The target was the minor capsid protein from an unclassified Caudoviricetes virus.

Target sequence: MARSEVNYIYDAAAAFRAPGLAALTADATLGTFALDKLVNVRPSSQRGKLASQEYDIVIVVESAVTPNADETYRVNAVVDGVTVGSLLLAGAGQYVLCLDAATIEKVAATHAEIALALDVSGTAPSIKLSAWIV

Starting binder sequence: SDFSPEELEEVAKKFDSLEVREEPDKVRFRATFLGTTVRATVQKASLANKGGVIAYLAELADSRTALEAALNQ

All structures and shifts in binding described here are computational predictions, and none was checked by experiment.

## Step 1: K50R

The mutation K50R, in the binder's second helix, left predicted binding about the same. Lysine had rested against target A90. Arginine kept that contact and added a hydrogen bond to the backbone of target E71, but exchanging one long, positive side chain for another brought no clear benefit. The starting design remained the current lead.

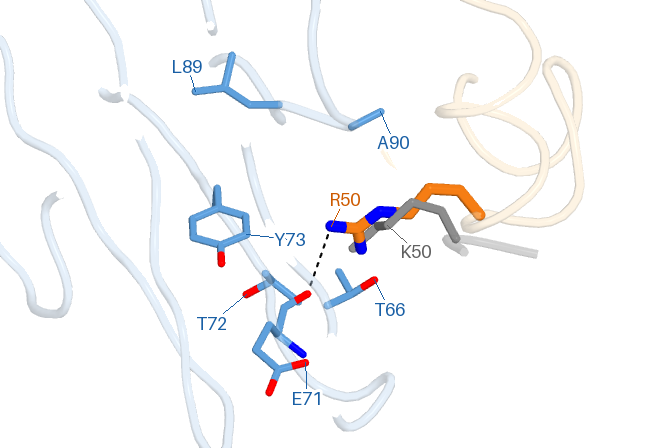
K50R near target E71 and A90, with the old side chain in gray, the new one in orange and target residues in blue. The close-ups each come from a single predicted structure, whose polar contacts are dashed; the text follows the consensus of the predictions, so the two can differ.

## Step 2: A40S, V42T, K50D and L67V

With A40S, V42T, K50D and L67V together, predicted binding was far weaker. In the lead, binder A40 and V42 lay against target Y95, K50 against target A90, and L67 against target T83 and V84. The variant could not be placed reliably on the target. Putting polar or charged groups into largely nonpolar contacts may have been costly, though no single mutation could be blamed. The set was dropped.

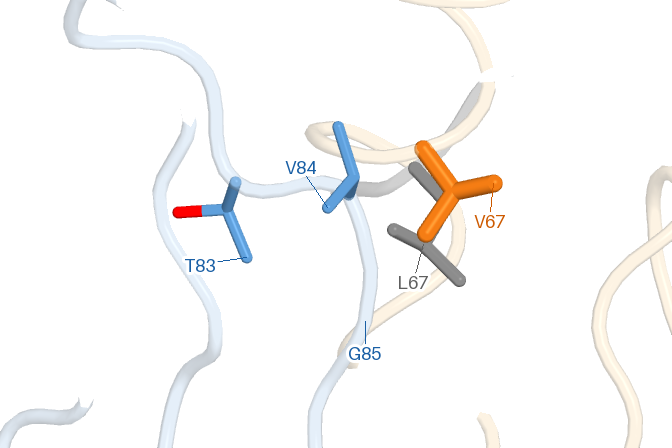
L67V beside target T83, V84 and G85.

## Step 3: A40F

A40F, in the binder's third strand, was expected to bind about as well as the current lead. Alanine had contacted target Y95, and phenylalanine reached target L87 as well. Binder T36 also gained a hydrogen bond to the backbone of target V84. The ring apparently fitted without adding an advantage, and alanine stayed.

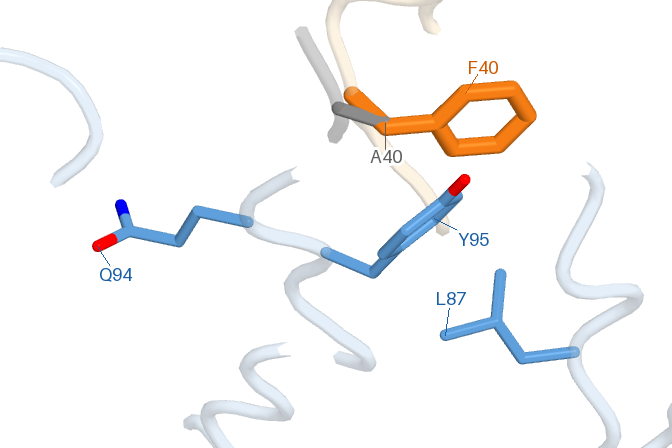
A40F with target L87, Q94 and Y95.

## Step 4: A40Y

The A40Y variant was expected to be a weaker binder and was set aside. No dependable model of the complex emerged to show what became of the contact with target Y95. Since phenylalanine had been tolerated, the likely problem was tyrosine's hydroxyl, which is costly to bury without a hydrogen-bonding partner.

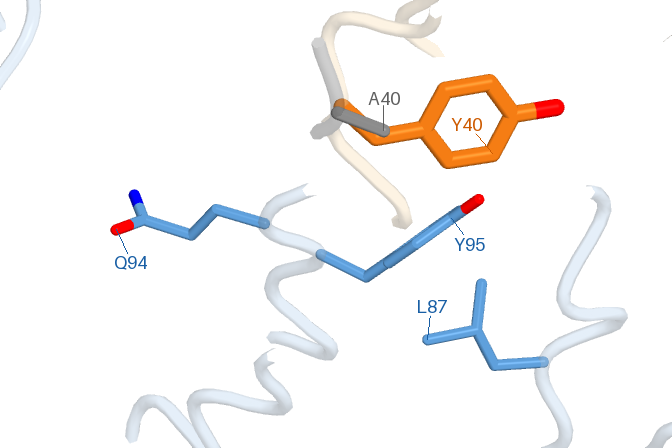
A40Y with target L87, Q94 and Y95.

## Step 5: E59K

Reversing a charge in the binder's third helix with E59K made little difference to predicted binding. Both side chains lay against target L88, suggesting that their hydrocarbon stems mattered more than their charged tips. Hydrogen bonds appeared from the K59 backbone to target R74 and from binder S63 to target S86, while binder K50 lost contact with target A90. The lead kept E59.

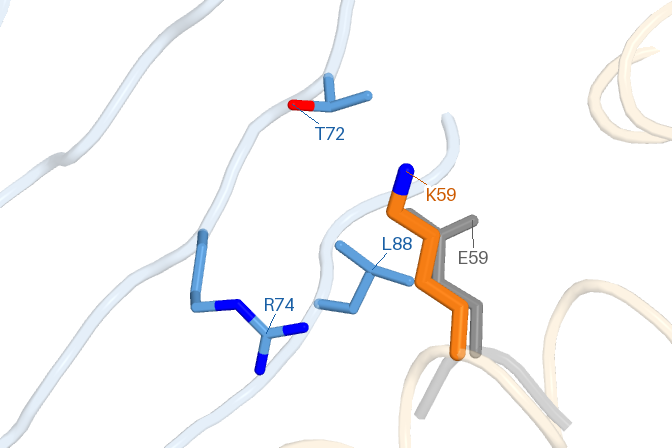
E59K near target T72, R74 and L88.

## Step 6: K50L

K50L weakened predicted binding and was not kept. Unlike lysine, which had reached target A90, leucine found no lasting partner, although binder Q43 and S46 gained hydrogen bonds to the backbone of target A92. Alongside the tolerated arginine, this suggested a preference for a long, positive side chain. Losing the A90 contact was probably not the whole explanation, because the same loss had been harmless in step 5.

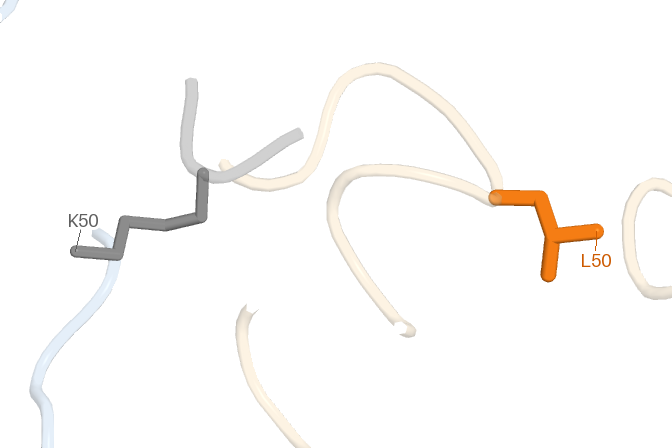
K50L, with the old binder laid onto the new pose and no target residue close enough to be drawn.

## Step 7: R39Q, V42A, L60S and L71I

Combining R39Q, V42A, L60S and L71I gave weaker predicted binding, and the lead was unchanged. Binder R39 had formed a salt bridge with target D56, a hydrogen bond to target Y8 and a backbone pairing with target V96. Binder V42 had met target Y95, L60 had grazed target S86 through L88, and L71 had rested on target T103. The variant's placement was uncertain. Removing the positive charge and shrinking two hydrophobic side chains were plausible costs, but their effects could not be separated.

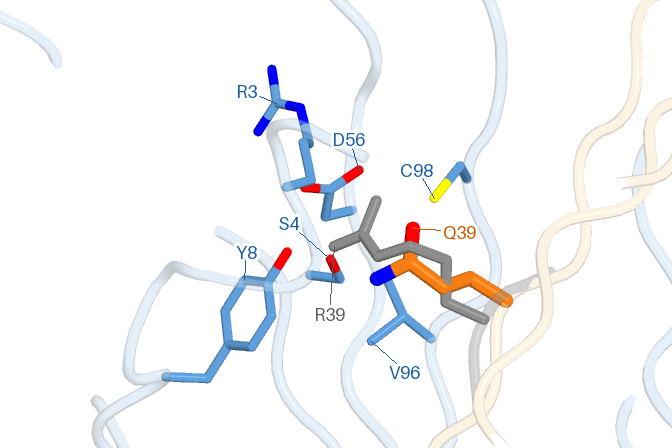
R39Q among target Y8, D56, V96 and C98.

## Step 8: L67V

On its own, L67V was expected to make a stronger binder, and it became the current lead. Valine in the third helix kept leucine's contacts with target T83 and V84, so the shorter side chain may simply have fitted this surface better. Binder Q43 and S46 gained hydrogen bonds to the backbone of target A92, though these had also appeared with the unfavorable K50L. The result suggested that the loss in step 2 involved the other mutations.

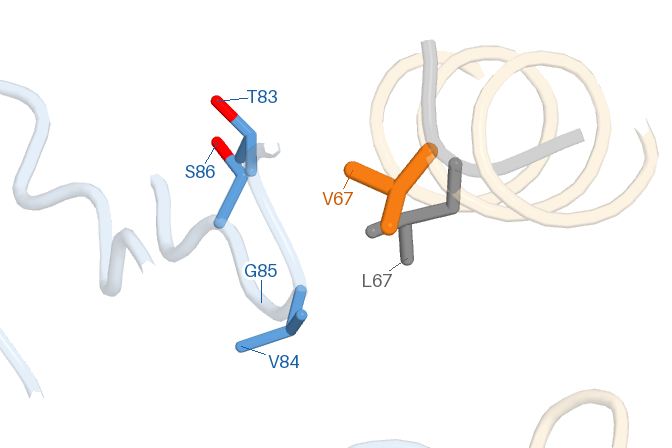
L67V against target T83, V84, G85 and S86.

## Step 9: R39H and Y56R

Predicted binding became far weaker with R39H and Y56R, and both were discarded. The lead's R39 had paired with target D56 and V96, while its Y56 had covered target L88 and A90 and hydrogen-bonded to the L88 backbone. No trustworthy bound arrangement was found for the variant. Histidine, shorter and mostly neutral, probably could not sustain the salt bridge, and arginine lacks tyrosine's aromatic packing surface. Either or both could have mattered.

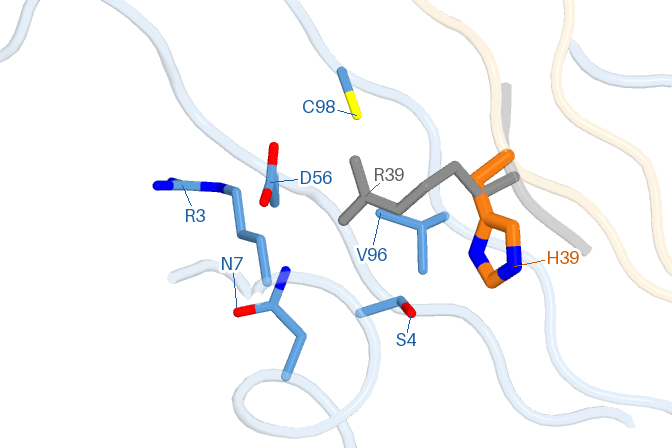
R39H near target D56, V96 and C98, with the variant laid onto the earlier design's pose.

## Step 10: T37W and S63Y

The pair T37W and S63Y produced weaker predicted binding and was not carried forward. Binder W37 kept the backbone pairing and packing with target C98 and also reached target V96. Binder Y63 leaned on target R74 and L88, replacing serine's hydrogen bond to R74. Meanwhile, binder R39 lost its salt bridge to target D56, and binder V67 and L71 lost contact with target T83 and V84, respectively. The large rings seemed to gain local packing at the expense of existing interactions.

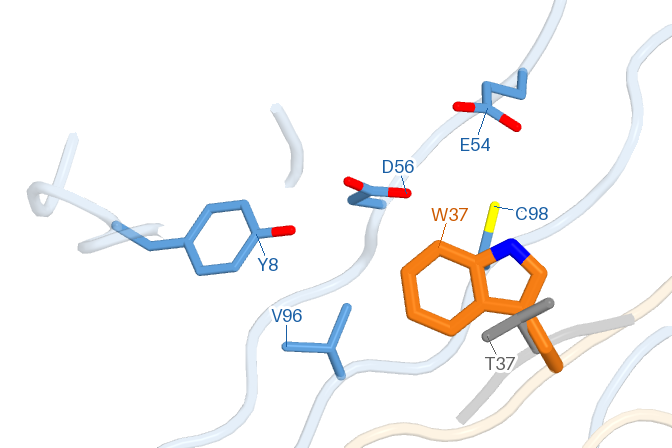
T37W near target Y8, D56, V96 and C98.

## Step 11: A40L

The A40L variant was expected to be a far weaker binder, so alanine stayed again. Leucine contacted target L87 in place of Y95. The backbone bond from binder Q43 to target A92 disappeared, as did the contact of binder L71 with target V84. Size alone could not explain this, given the tolerance for phenylalanine in the earlier lead. A branched side chain may have shifted the strand where a flat, nonpolar ring could be accommodated.

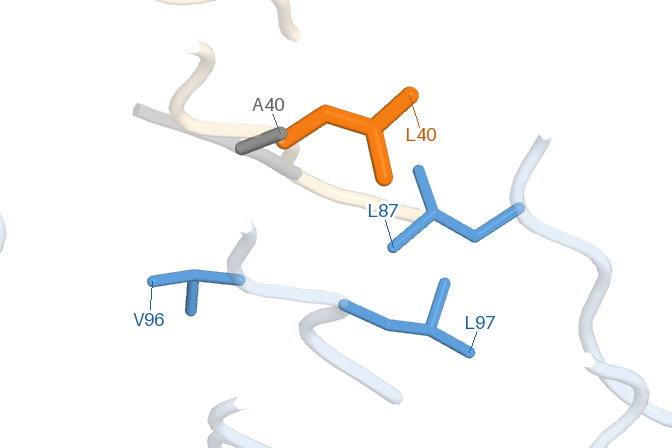
A40L near target L87, V96 and L97, with the old binder laid onto the new pose.

## Step 12: G35N, T41I, V42I and A70S

Together, G35N, T41I, V42I and A70S strengthened predicted binding, and all entered the current lead. Binder I41 retained the backbone pairing with target Q94, and I42 stayed against target Y95. In the binder's loop, N35 brushed target C98, D100 and T103, where glycine had only skimmed D100. Binder S70 came lightly against target V82 and T83, while K50 lost contact with target A90. Isoleucine suits strands and adds hydrophobic surface, but these modest contact changes did not clearly explain the gain or single out a mutation.

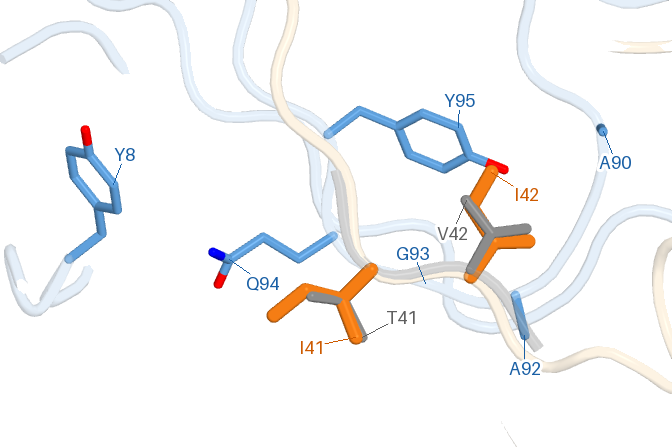
T41I and V42I alongside target Y8, A90, Q94 and Y95.

## Step 13: Q43P

Predicted binding was stronger with Q43P, which was carried forward. Glutamine, in the third strand, had made a backbone hydrogen bond with target A92, whereas proline only grazed target A92 and G93. Binder I42 and K50 both gained packing against target A90. Proline has no backbone amide hydrogen to donate, but its rigidity may have positioned nearby residues well enough to outweigh the lost bond.

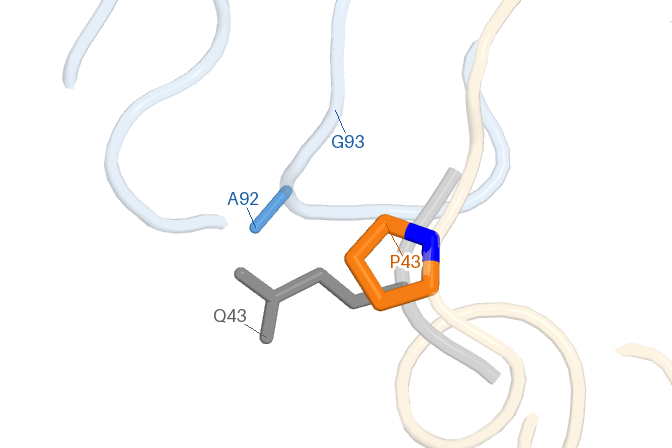
Q43P beside target A92 and G93.

## Step 14: N49K and A66I

A design carrying N49K and A66I was expected to be a stronger binder and became the current lead. Binder K49 gave up asparagine's hydrogen bond to target T66, while binder I66 reached target R74, where alanine had made no stable contact. Along the third helix, S63 gained packing and a hydrogen bond at the backbone of target S86, and S70 bonded to the backbone of target T83, although L71 left target V84. Better seating of this helix was a plausible cause, but neither mutation was tested alone.

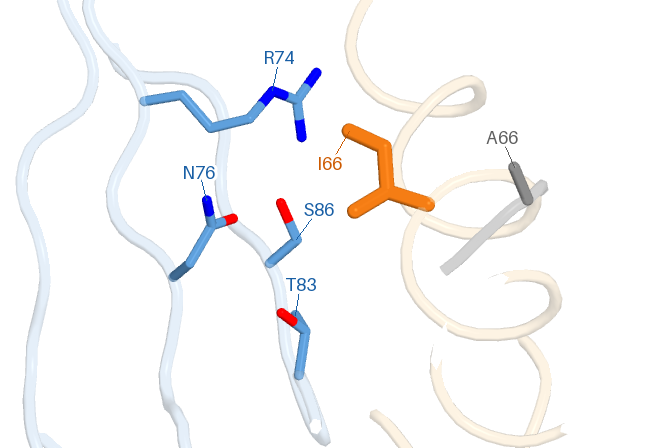
A66I near target R74, N76, T83 and S86.

## Step 15: N35D and I42F

N35D with I42F left predicted binding essentially unchanged, and neither was adopted. In the current lead, N35 touched and hydrogen-bonded to target T103. Aspartate instead sat against target D100, bringing like charges together. Binder F42 kept isoleucine's contacts with target A90 and Y95. Binder K49 gained hydrogen bonds to the backbone of target T66 and P67, S46 traded target G91 and A92 for A90, and T37 lost its packing against target C98. Gains and losses may have cancelled.

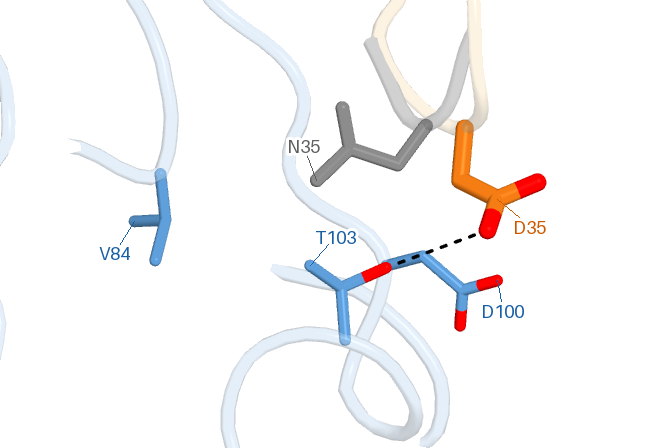
N35D near target V84, D100 and T103.

## Step 16: N35G

Restoring the loop's glycine with N35G had no clear effect on predicted binding. Asparagine's contacts with target T103 gave way to a hydrogen bond between the glycine backbone and that of target D100. The asparagine side chain therefore seemed dispensable in this design, although the lead retained it.

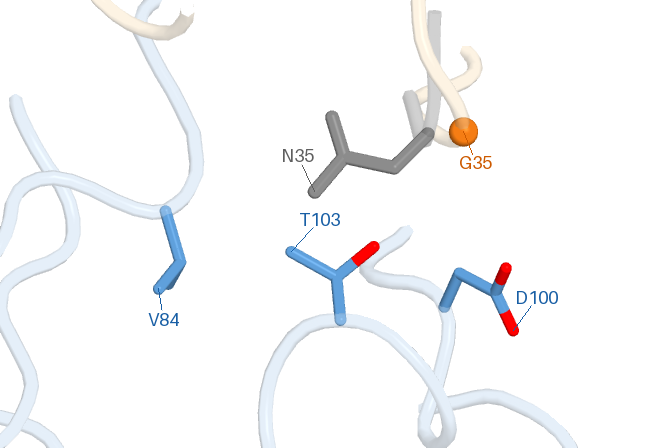
N35G near target V84, D100 and T103.

## Step 17: T36V

T36V gave stronger predicted binding and was kept. Threonine, in the third strand, had made only glancing contact with target V84, G85, L97 and C98, whereas valine settled against target G85. The two side chains are similar in shape, so replacing a hydroxyl with a methyl group probably suited this mostly nonpolar patch.

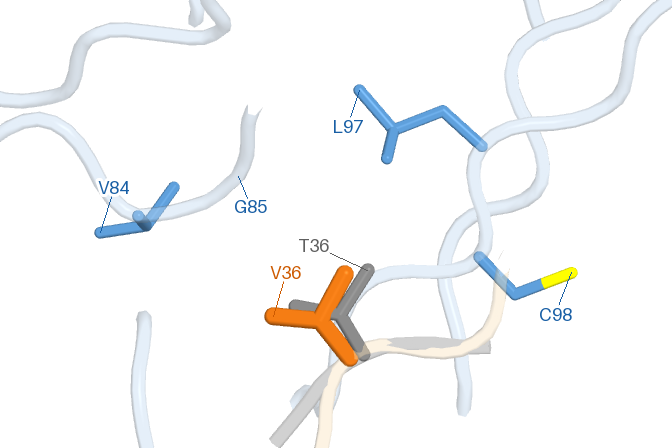
T36V among target V84, G85, L97 and C98.

## The final design and what the target favors

The design from step 17 was the best overall and was expected to be a far stronger binder than the start. It carried G35N, T36V, T41I, V42I, Q43P, N49K, A66I, L67V and A70S, and its interface was modelled with confidence.

Final binder sequence: SDFSPEELEEVAKKFDSLEVREEPDKVRFRATFLNVTVRAIIPKASLAKKGGVIAYLAELADSRTIVEASLNQ

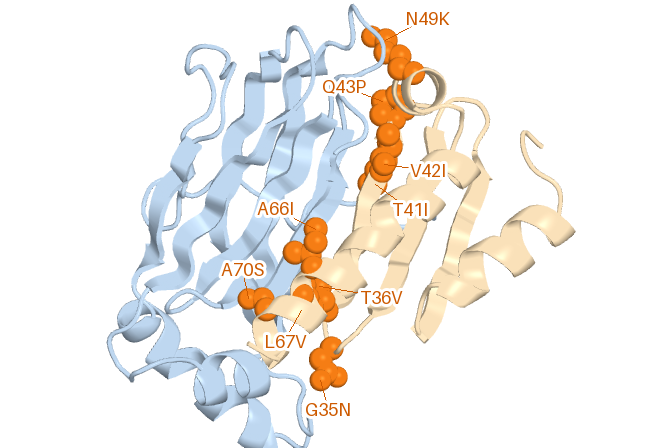
The final complex, with the target in pale blue, the binder in pale orange and side chains that differ from the start as orange spheres.

The predictions favored a binder strand whose backbone paired with target C98, V96 and Q94 through positions 37, 39 and 41. Its preferred side chains were mostly compact and nonpolar: valine at 36 against target G85, alanine at 40 against target Y95, and isoleucine at 42 against target A90 and Y95. Proline was favored at 43. Binder R39 and R28 supplied salt bridges to target D56 and E5. Every variant that replaced R39 or lost its bridge had weaker predicted binding, though each carried several mutations.

On the helical side, the predictions favored a long, positive residue at 50, and the best design kept Y56 over target L88 and A90 and L60 over target L87 and L88. Valine was preferred to leucine at 67, near target V84 and G85. Binder I66 packed against target R74, while small serines at 63 and 70 bonded to the target backbone.

The predictions argued against leucine or tyrosine at binder position 40 and leucine at 50. With less certainty, because the mutations came in groups, they also disfavored polar residues facing target Y95, bulky rings at 37 and 63, and replacement of Y56. Extra contacts alone often brought no predicted gain, and the favored mutations were mostly modest changes in shape or polarity that preserved the central strand pairing.